# Designing an antibody against a stress-response A/B barrel protein

The target is a stress-response A/B barrel domain-containing protein from Gelatoporiaceae. The site spans a helical surface, neighbouring strands and nearby loops, with hydrophobic residues flanked by charged ones.

Target sequence: MTVQHIVIAKFRNDESDEAKEQVFEKLSQLLGGIPAIKDFHVGPPILPGGARGFDFGMTLRFDDTEGFFEYVQHPNHEKIIAYLQPIVKESIAYPVDSPAQSKL

The binder is an antibody Fv, starting from: VH: EVQLVESGGGVVQPGGSLRLSCVASGFDFDDNGMNWVRQAPGKGLEWVAFVRFEYNLEYYAESVRGRFTISRDDSKNTVFLQMDSLRPEDTAIYYCAKDPDEKGRFLFYFNLEHWGQGTLVTVSS VL: QSALTQPASVSGSPGQSITISCTGTTSDVENNYVISWYQQHPGKAPKAIIFDNDERASGISNRFSGSKFGNTASLTISGLQAEDEADYYCAALPSIRQGLFGGGTKVTVL

Folding the sequences together gives this model.
């Protein structure tokens, strides 16, 4: 079963667009070093007014739950947590088990 | 109301073993991380071990790695600390402490919101 | 090597305000930890007082306040009372593998 991991987060303080871009770049560097992640996206909401106060999100795709657990145990996962802890006030994590895959 | 009750402390010789228990009530045990924290006589607090409920991840202080094992029995709302190869420097009061609910969070912090009364472990000849 | 440095002792008179500092050992941005604070009376278990740098734990008097500026967290006790005489520890999670306590500060009420 494919796993789609959804994370949304709210900053502790208002951040400039430049500061947010630096956060997204750092996260992308760390995520990109995790082989179990087959695809990922990081960025701000397209519709900020509907984002319920969350400032950014990320999606991570894994081939199965084994890949998801490999990601959780990866050293870069620990670095992401340590990087975000002082700058994020609130976060939600929702790993989706996807038995039905998109057919394009 | 949250309650954490430690037991299993006692006097043991160096090289001996001891198993501590912490019985929890008043919260959904399956949703929380559980910690052991110790305090040697006249000293400060030292974190010992943590079990995260999700994925059953276990973490240990370097001073106890390979000698101590944290585990849990969800059917009895109990967390354990198996202590092997005990040394005199392991002499301390051992506290069980509860993190906030972790379900649905990406980030977690060191927030020990509830503590037990502690159980004394003495390692001496 | 991570560490949280606290003064060994702080004293004040009843009714005064006192502040306890908790400082990380490096000035690097990556060591900007999120701090919690614990109170321990002699012979008793520790009790949580502040989470998330500045949020009071349930049931804690508003005389206790937390703040953090840069790499230094502070616990302030206003209107100091005799029952505030205790040991105070800051704590952080510098990595998901390891919790970290400061060395502790003894508060004496004169």
């Amino acid at each position: 079963m494919t796993v789609q991991h959804i994370v949304i987060a709210k900053f502790r303080n208002d951040e400039s667009d430049e500061a947010k871009e630096q956060v997204f770049e750092k996260l992308s560097q760390l995520l990109g070093g995790i082989p179990a992640i087959k695809d990922f996206h990081v960025g701000p909401p397209i519709l900020p007014g509907g984002a319920r106060g969350f400032d950014f999100g990320m999606t991570l795709r894994f081939d199965d739950t084994e890949g998801f657990f490999e990601y959780v145990q990866h050293p870069n996962h620990e670095k992401i947590i340590a990087y975000l802890q002082p700058i994020v006030k609130e976060s939600i994590a929702y790993p989706v088990d996807s038995p039905a895959q998109s057919k394009l | 109301e949250v309650q954490l009750v430690e037991s299993g402390g006692g006097v043991v010789q160096p090289g001996g073993s001891l198993r501590l228990s912490c019985v929890a009530s008043g919260f959904d045990f399956d949703d929380n991380g559980m910690n052991w924290v110790r305090q040697a006589p006249g000293k400060g607090l030292e974190w010992v071990a943590f079990v995260r409920f999700e994925y059953n991840l276990e973490y240990y202080a370097e001073s106890v790695r390979g000698r101590f094992t944290i585990s849990r029995d969800d059917s009895k709302n109990t967390v354990f600390l198996q202590m092997d190869s005990l040394r005199p420097e392991d002499t301390a009061i051992y506290y069980c402490a509860k993190d906030p609910d972790e379900k649905g969070r990406f980030l977690f912090y060191f927030n020990l919101e509830h503590w037990g009364q502690g159980t004394l472990v003495t390692v001496s000849s | 090597q991570s560490a949280l440095t606290q003064p060994a002792s702080v004293s004040g008179s009843p009714g005064q305000s006192i502040t306890i500092s908790c400082t990380g050992t490096t000035s690097d941005v990556e060591n900007n930890y999120v701090i919690s604070w614990y109170q321990q009376h002699p012979g008793k278990a520790p009790k949580a007082i502040i989470f998330d740098n500045d949020e009071r734990a349930s049931g804690i008097s508003n005389r206790f306040s937390g703040s953090k500026f840069g790499n230094t967290a502070s616990l302030t006790i206003s209107g100091l009372q005799a029952e505030d005489e205790a040991d105070y520890y800051c704590a952080a999670l510098p990595s998901i593998r390891q919790g970290l306590f400061g060395g502790g500060t003894k508060v004496t009420v004169l």

Residues are numbered sequentially along each chain. All structures and binding effects here are computed, not measured.

Initially, heavy-chain Phe106 and Leu107 of CDR-H3 cover a hydrophobic patch around target Ile81 and Leu84, while the light chain forms salt bridges with target Arg12, Glu78 and Lys89. Each variant is built on and compared with the reference, the best design so far.

## CDR-H1, CDR-H3 and CDR-L1

Is heavy-chain Asp30Asn a gain, a loss or a wash?

Result: A predicted wash, so the reference stands. Neither side chain makes lasting contact with the target, which probably explains why removing this CDR-H1 charge matters little.

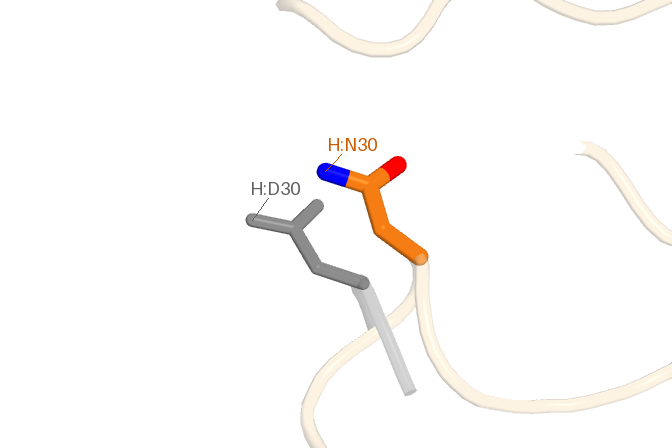
Heavy-chain Asp30Asn, with the old side chain gray and the new one orange; target residues, otherwise blue, are too distant to appear. These views use one predicted model apiece and draw its polar contacts as dashes; the text follows the consensus of the predictions, so the two can differ.

How does predicted affinity change with heavy-chain Phe108Arg?

Result: It holds steady, and the mutation is dropped. This position hydrogen-bonds to target Gln85 through its backbone, which arginine also manages. Heavy-chain Tyr55 leaves target Phe69, and heavy-chain Leu107 loses its bond to target Ser91, at no evident cost.

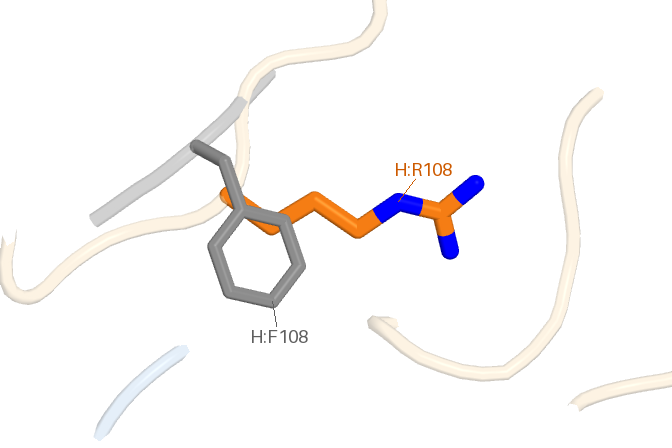
Heavy-chain Phe108Arg, with no target residue near enough to draw.

Does heavy-chain Phe106Arg with light-chain Val34Ile tend to improve or spoil binding?

Result: It is predicted to spoil it badly, and neither is kept. Phe106 had nestled among target Val7, Met58, Ile80, Ile81, Leu84 and Ala93, whereas Val34 only grazed the target. The variant cannot be placed reliably, so its contacts are unknown. Burying a charge in that greasy patch is the likely problem, though the mutations are not tested separately.

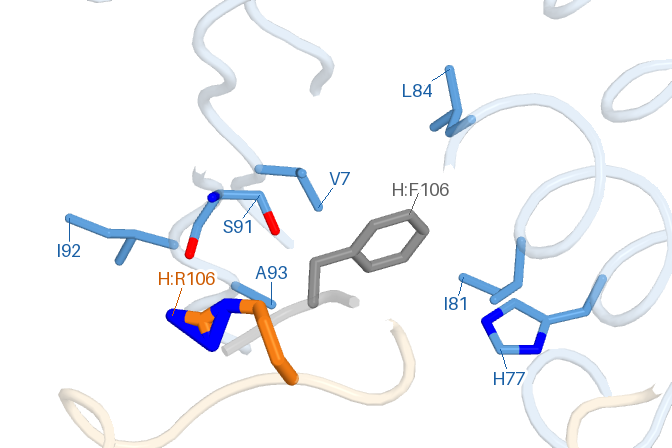
Heavy-chain Phe106Arg with target Val7, Ile81, Leu84 and Ala93.

## CDR-H2 and the helical surface

Which way does heavy-chain Asn56Arg move binding?

Result: Upward: predicted binding improves, and this becomes the reference. Asparagine had no stable partner. Arginine forms a salt bridge with target Glu66, lies against Phe69 and makes a backbone hydrogen bond to Gln73. Its length and charge plausibly suit this acidic and aromatic surface. Heavy-chain Leu57 also meets target Val72, although heavy-chain Tyr55 and Leu107 lose some packing.

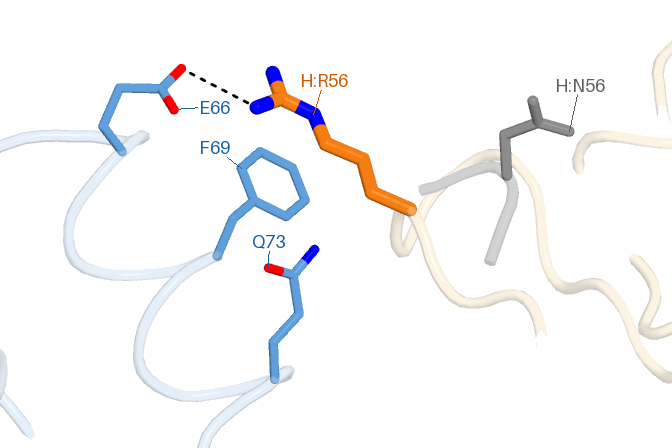
Heavy-chain Asn56Arg with target Glu66, Phe69 and Gln73.

## CDR-H3 and the surrounding loops

Is heavy-chain Leu107Pro with light-chain Asp52Glu a gain, a loss or a wash?

Result: A predicted loss, so both are discarded. Proline touches target Gln85 and Val88 but gives up leucine's contacts with Ile81 and Leu84. Glutamate, despite keeping the charge, loses the salt bridges to target Arg12 and Lys89, and the binder shifts. Either mutation could be responsible.

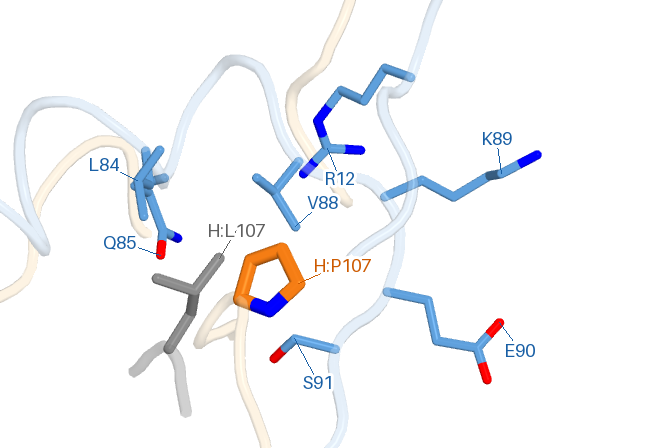
Heavy-chain Leu107Pro with target Leu84, Gln85, Val88 and Ser91.

What happens to predicted affinity with heavy-chain Gly104Ser and Phe110Leu plus light-chain Ile96Pro?

Result: It rises, and all three join the reference. Position 104 trades a backbone hydrogen bond with target Ala93 for packing against Ser91. Position 110 stays unengaged, and Pro96 only brushes target Glu78, where isoleucine had rested. Heavy-chain Phe108 reaches target Ile81, while heavy-chain Phe106 and Leu107 lose contacts. These mixed changes do not clearly explain the gain.

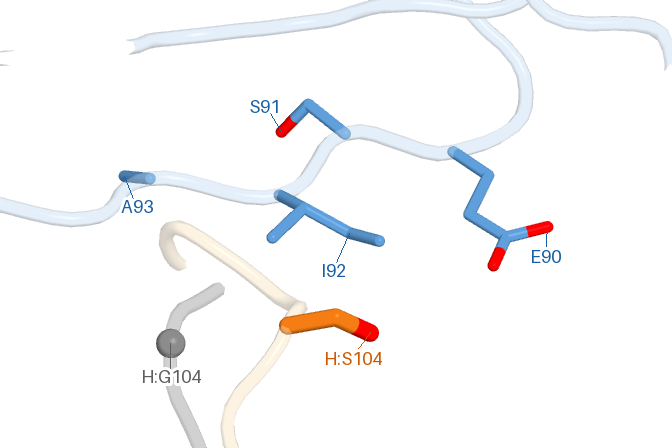
Heavy-chain Gly104Ser with target Glu90, Ser91, Ile92 and Ala93.

Do heavy-chain Tyr55Leu, Tyr59Lys and Phe106Ile improve or spoil binding?

Result: They seem to do neither in the prediction, and are dropped. Leu55 meets target Phe68, Lys59 pairs with target Glu78, and Ile106 touches and backbone-bonds to target Ser91. The residues they replace had only faint or unsteady contacts in this reference, so added contacts need not mean a better design.

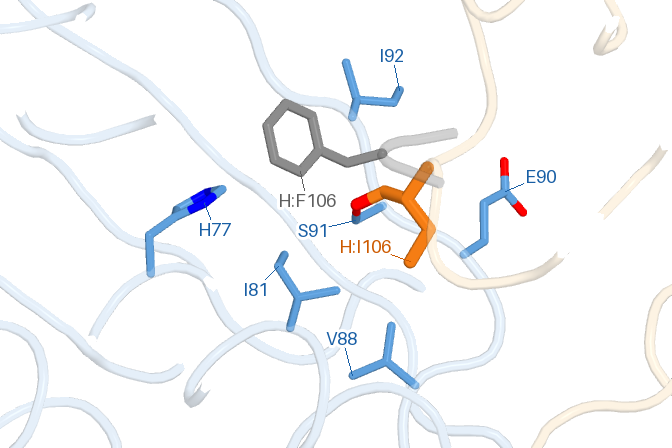
Heavy-chain Phe106Ile with target Ile81, Val88 and Ser91.

In which direction does heavy-chain Asp28Asn shift binding?

Result: No change is predicted, and aspartate stays. This CDR-H1 position has no persistent target partner, with or without its charge.

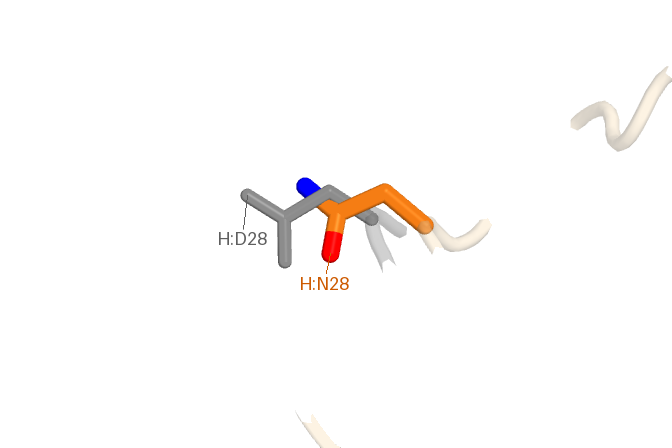
Heavy-chain Asp28Asn, with no target residue close enough to show.

Are heavy-chain Ser104Tyr and Phe108Tyr with light-chain Glu55Asp a gain, a loss or a wash?

Result: A large predicted loss, and none is kept. Tyr104 swaps packing on target Ser91 for a backbone bond to Ala93. Tyr108 exchanges target Ser91 for His77 while keeping Ile81 and Gln85, and Asp55 preserves the salt bridge to target Lys89. Heavy-chain Arg56 loses its bond to target Gln73, but heavy-chain Phe106 gains packing, leaving the size of the drop unexplained.

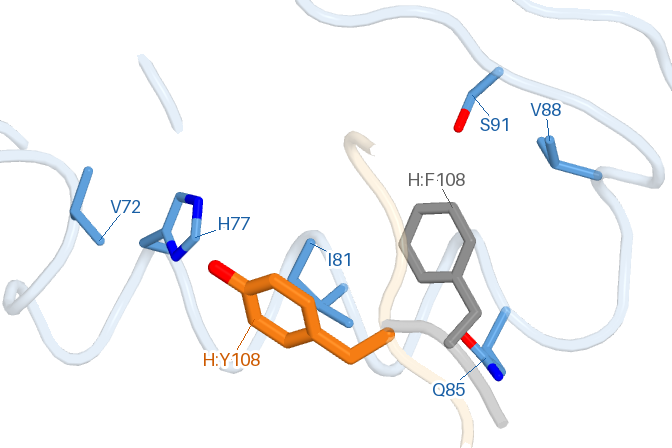
Heavy-chain Phe108Tyr with target His77, Ile81, Gln85 and Ser91.

How does predicted affinity respond to heavy-chain Phe108Val?

Result: It holds steady, and phenylalanine stays. The smaller valine loses target Ile81 and Ser91 but retains the backbone bond to Gln85. Perhaps in compensation, heavy-chain Ser104 bonds to target Ala93 and heavy-chain Phe106 reaches target Val7 and Met58.

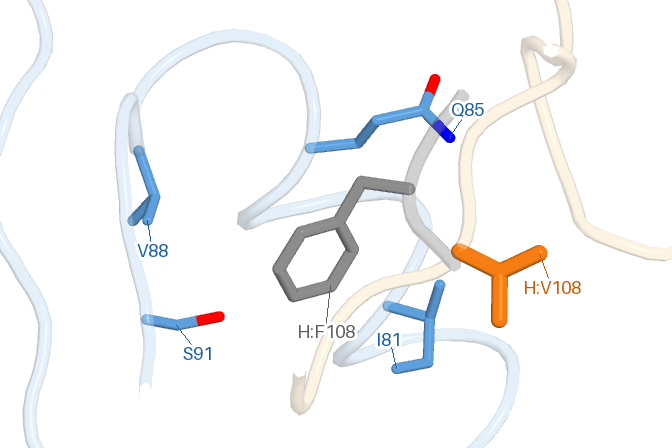
Heavy-chain Phe108Val with target Ile81, Gln85, Val88 and Ser91.

## CDR-H2, CDR-L3 and their neighbours

Does heavy-chain Arg56Leu with light-chain Tyr33Asn and Arg97Lys improve or spoil binding?

Result: It is expected to spoil it severely, so the reference stands. Leucine keeps target Phe69 but loses the Glu66 salt bridge and Gln73 bond. Position 33 moves from skimming target Gln85 to skimming Pro86, and Lys97 turns a faint contact with target Glu78 into a salt bridge. The binder shifts, separating light-chain Asp52 from target Lys89. Given its earlier benefit, losing Arg56 is a plausible cause, though not isolated here.

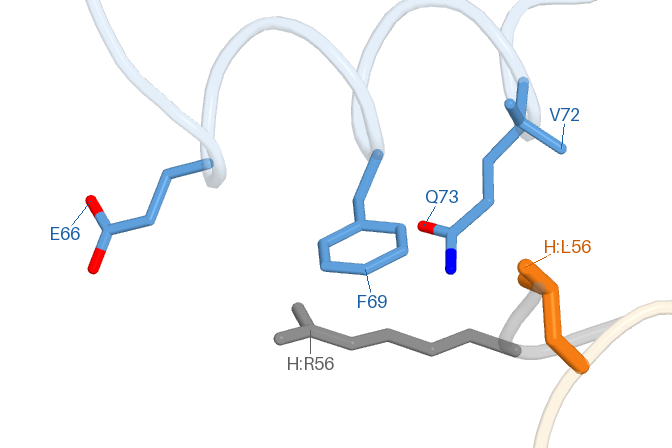
Heavy-chain Arg56Leu with target Glu66, Phe69, Val72 and Gln73.

Which way does binding go with light-chain Leu93Val?

Result: Downward: modelled binding deteriorates, and leucine stays. The backbone bond to target Gln85 survives, and heavy-chain Leu107 replaces Phe108 against target Ile81. The contacts give no clear cause; valine's branching next to the backbone may suit this loop poorly.

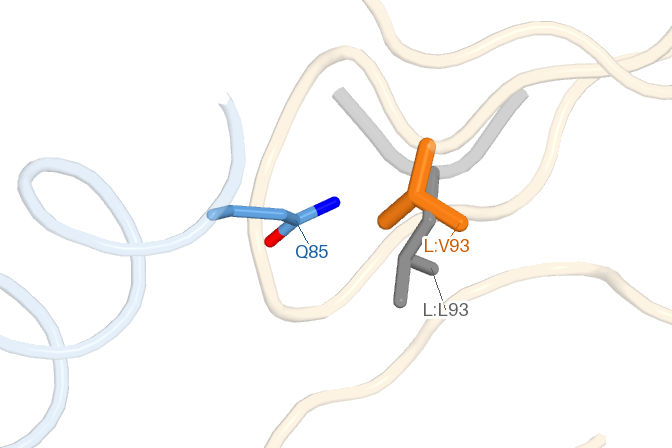
Light-chain Leu93Val with target Gln85.

Are heavy-chain Tyr59Asn and Tyr109Phe with light-chain Leu93Pro a gain, a loss or a wash?

Result: A predicted loss, and all are discarded. Position 59 loses its slight touch on target Glu78, while the previously unengaged position 109 settles against target Gln85. Pro93 loses the backbone bond to that glutamine. Proline's rigidity and missing amide hydrogen may matter, but its share is uncertain.

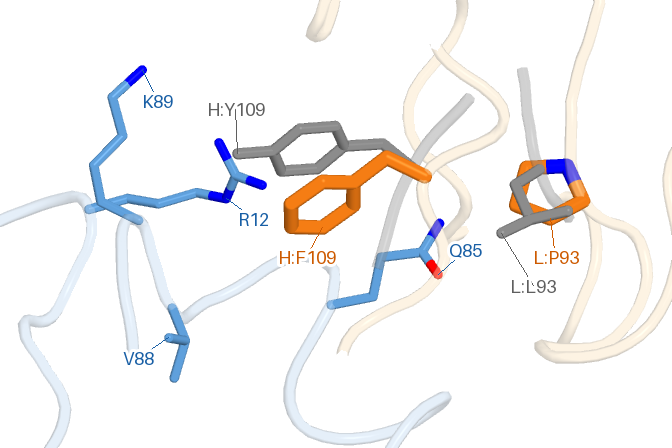
Heavy-chain Tyr109Phe and light-chain Leu93Pro with target Arg12, Gln85, Val88 and Lys89.

What does heavy-chain Leu57Gly do to predicted affinity?

Result: It falls sharply, so leucine stays. Packing against target Val72 disappears, and neighbouring heavy-chain Arg56 loses its bond to target Gln73. Leucine probably both covers a hydrophobic spot and steadies a loop that glycine loosens.

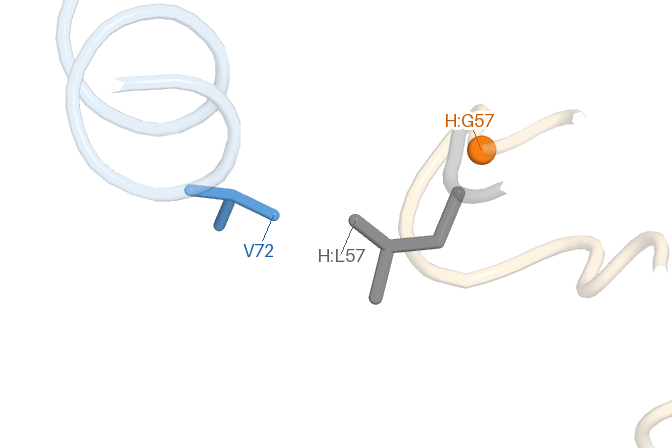
Heavy-chain Leu57Gly with target Val72.

## CDR-H3 and CDR-L3

Does heavy-chain Arg105Ser with light-chain Leu93Arg tend to improve or spoil binding?

Result: It is predicted to improve it, and both enter the reference. Ser105 lightly touches target Ser91 and Ala93, where arginine had no firm contact, and Arg93 keeps the backbone bond to target Gln85. Heavy-chain Phe106 regains target Val7 and Met58, and heavy-chain Leu57 adds target Gln73. A smaller residue may let CDR-H3 settle, but either mutation could supply the gain.

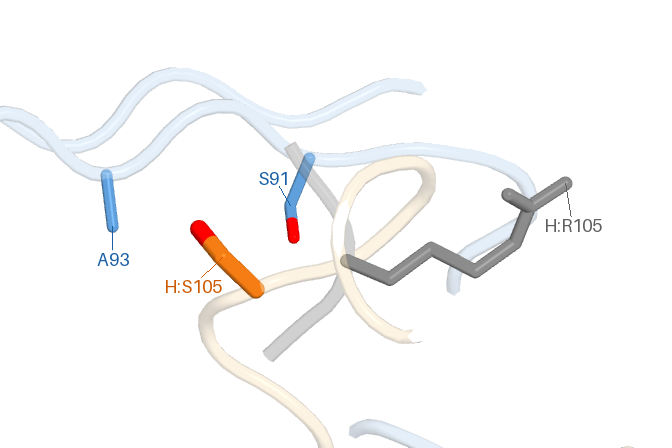
Heavy-chain Arg105Ser with target Ser91 and Ala93.

In which direction do heavy-chain Phe106Ile and light-chain Gln98Ile move binding?

Result: No change is predicted, and neither is kept. Ile106 retains target Val7 and Ala93, loses Met58, Ile80 and Leu84, and adds a backbone bond to Ser91 that may offset the reduced packing. Position 98 remains without a steady partner.

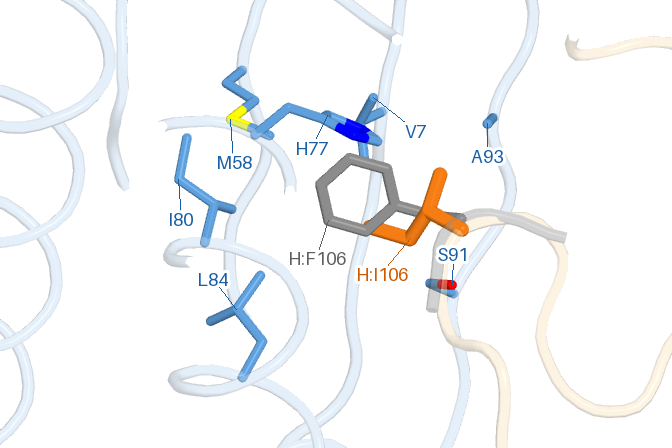
Heavy-chain Phe106Ile with target Val7, Met58, Ile80, Leu84, Ser91 and Ala93.

## The whole interface

The best design carries heavy-chain Asn56Arg, Gly104Ser, Arg105Ser and Phe110Leu with light-chain Leu93Arg and Ile96Pro. Its predicted binding is far better than the starting design's, with moderate confidence in the modelled interface.

Final sequence: VH: EVQLVESGGGVVQPGGSLRLSCVASGFDFDDNGMNWVRQAPGKGLEWVAFVRFEYRLEYYAESVRGRFTISRDDSKNTVFLQMDSLRPEDTAIYYCAKDPDEKSSFLFYLNLEHWGQGTLVTVSS VL: QSALTQPASVSGSPGQSITISCTGTTSDVENNYVISWYQQHPGKAPKAIIFDNDERASGISNRFSGSKFGNTASLTISGLQAEDEADYYCAARPSPRQGLFGGGTKVTVL

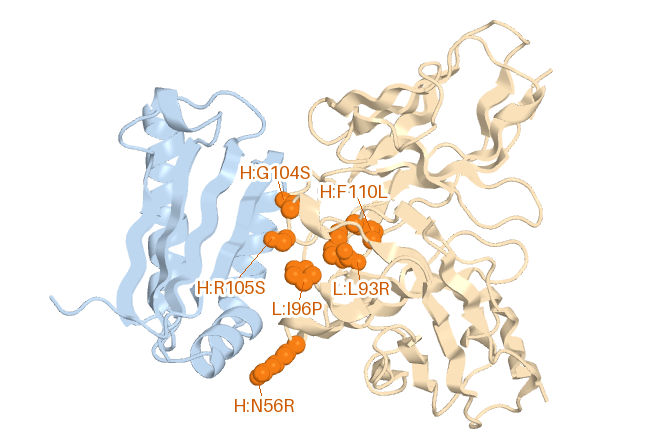
The final complex, with the target pale blue, the binder pale orange and the mutated side chains as orange spheres.

What does this target want from a binder?

The predictions favor hydrophobic side chains at heavy-chain 106 and 107, over the patch around target Val7, Ile81 and Leu84. Phenylalanine or isoleucine serves at 106, while heavy-chain 108 tolerates quite different residues. On the helical surface, they favor heavy-chain Arg56 reaching target Glu66 and heavy-chain Leu57 covering target Val72. The favored design also pairs light-chain Asp52 and Glu55 with target Arg12 or Lys89, light-chain Arg97 with target Glu78, and the light-chain 93 backbone with target Gln85. Serines at heavy-chain 104 and 105 look suitable, though tested only alongside other mutations.

The predictions argue against glycine at heavy-chain 57 and valine at light-chain 93. Less certainly, since the evidence comes from combined mutations, they disfavor arginine at heavy-chain 106, proline at heavy-chain 107 or light-chain 93, and replacing heavy-chain Arg56 or light-chain Asp52.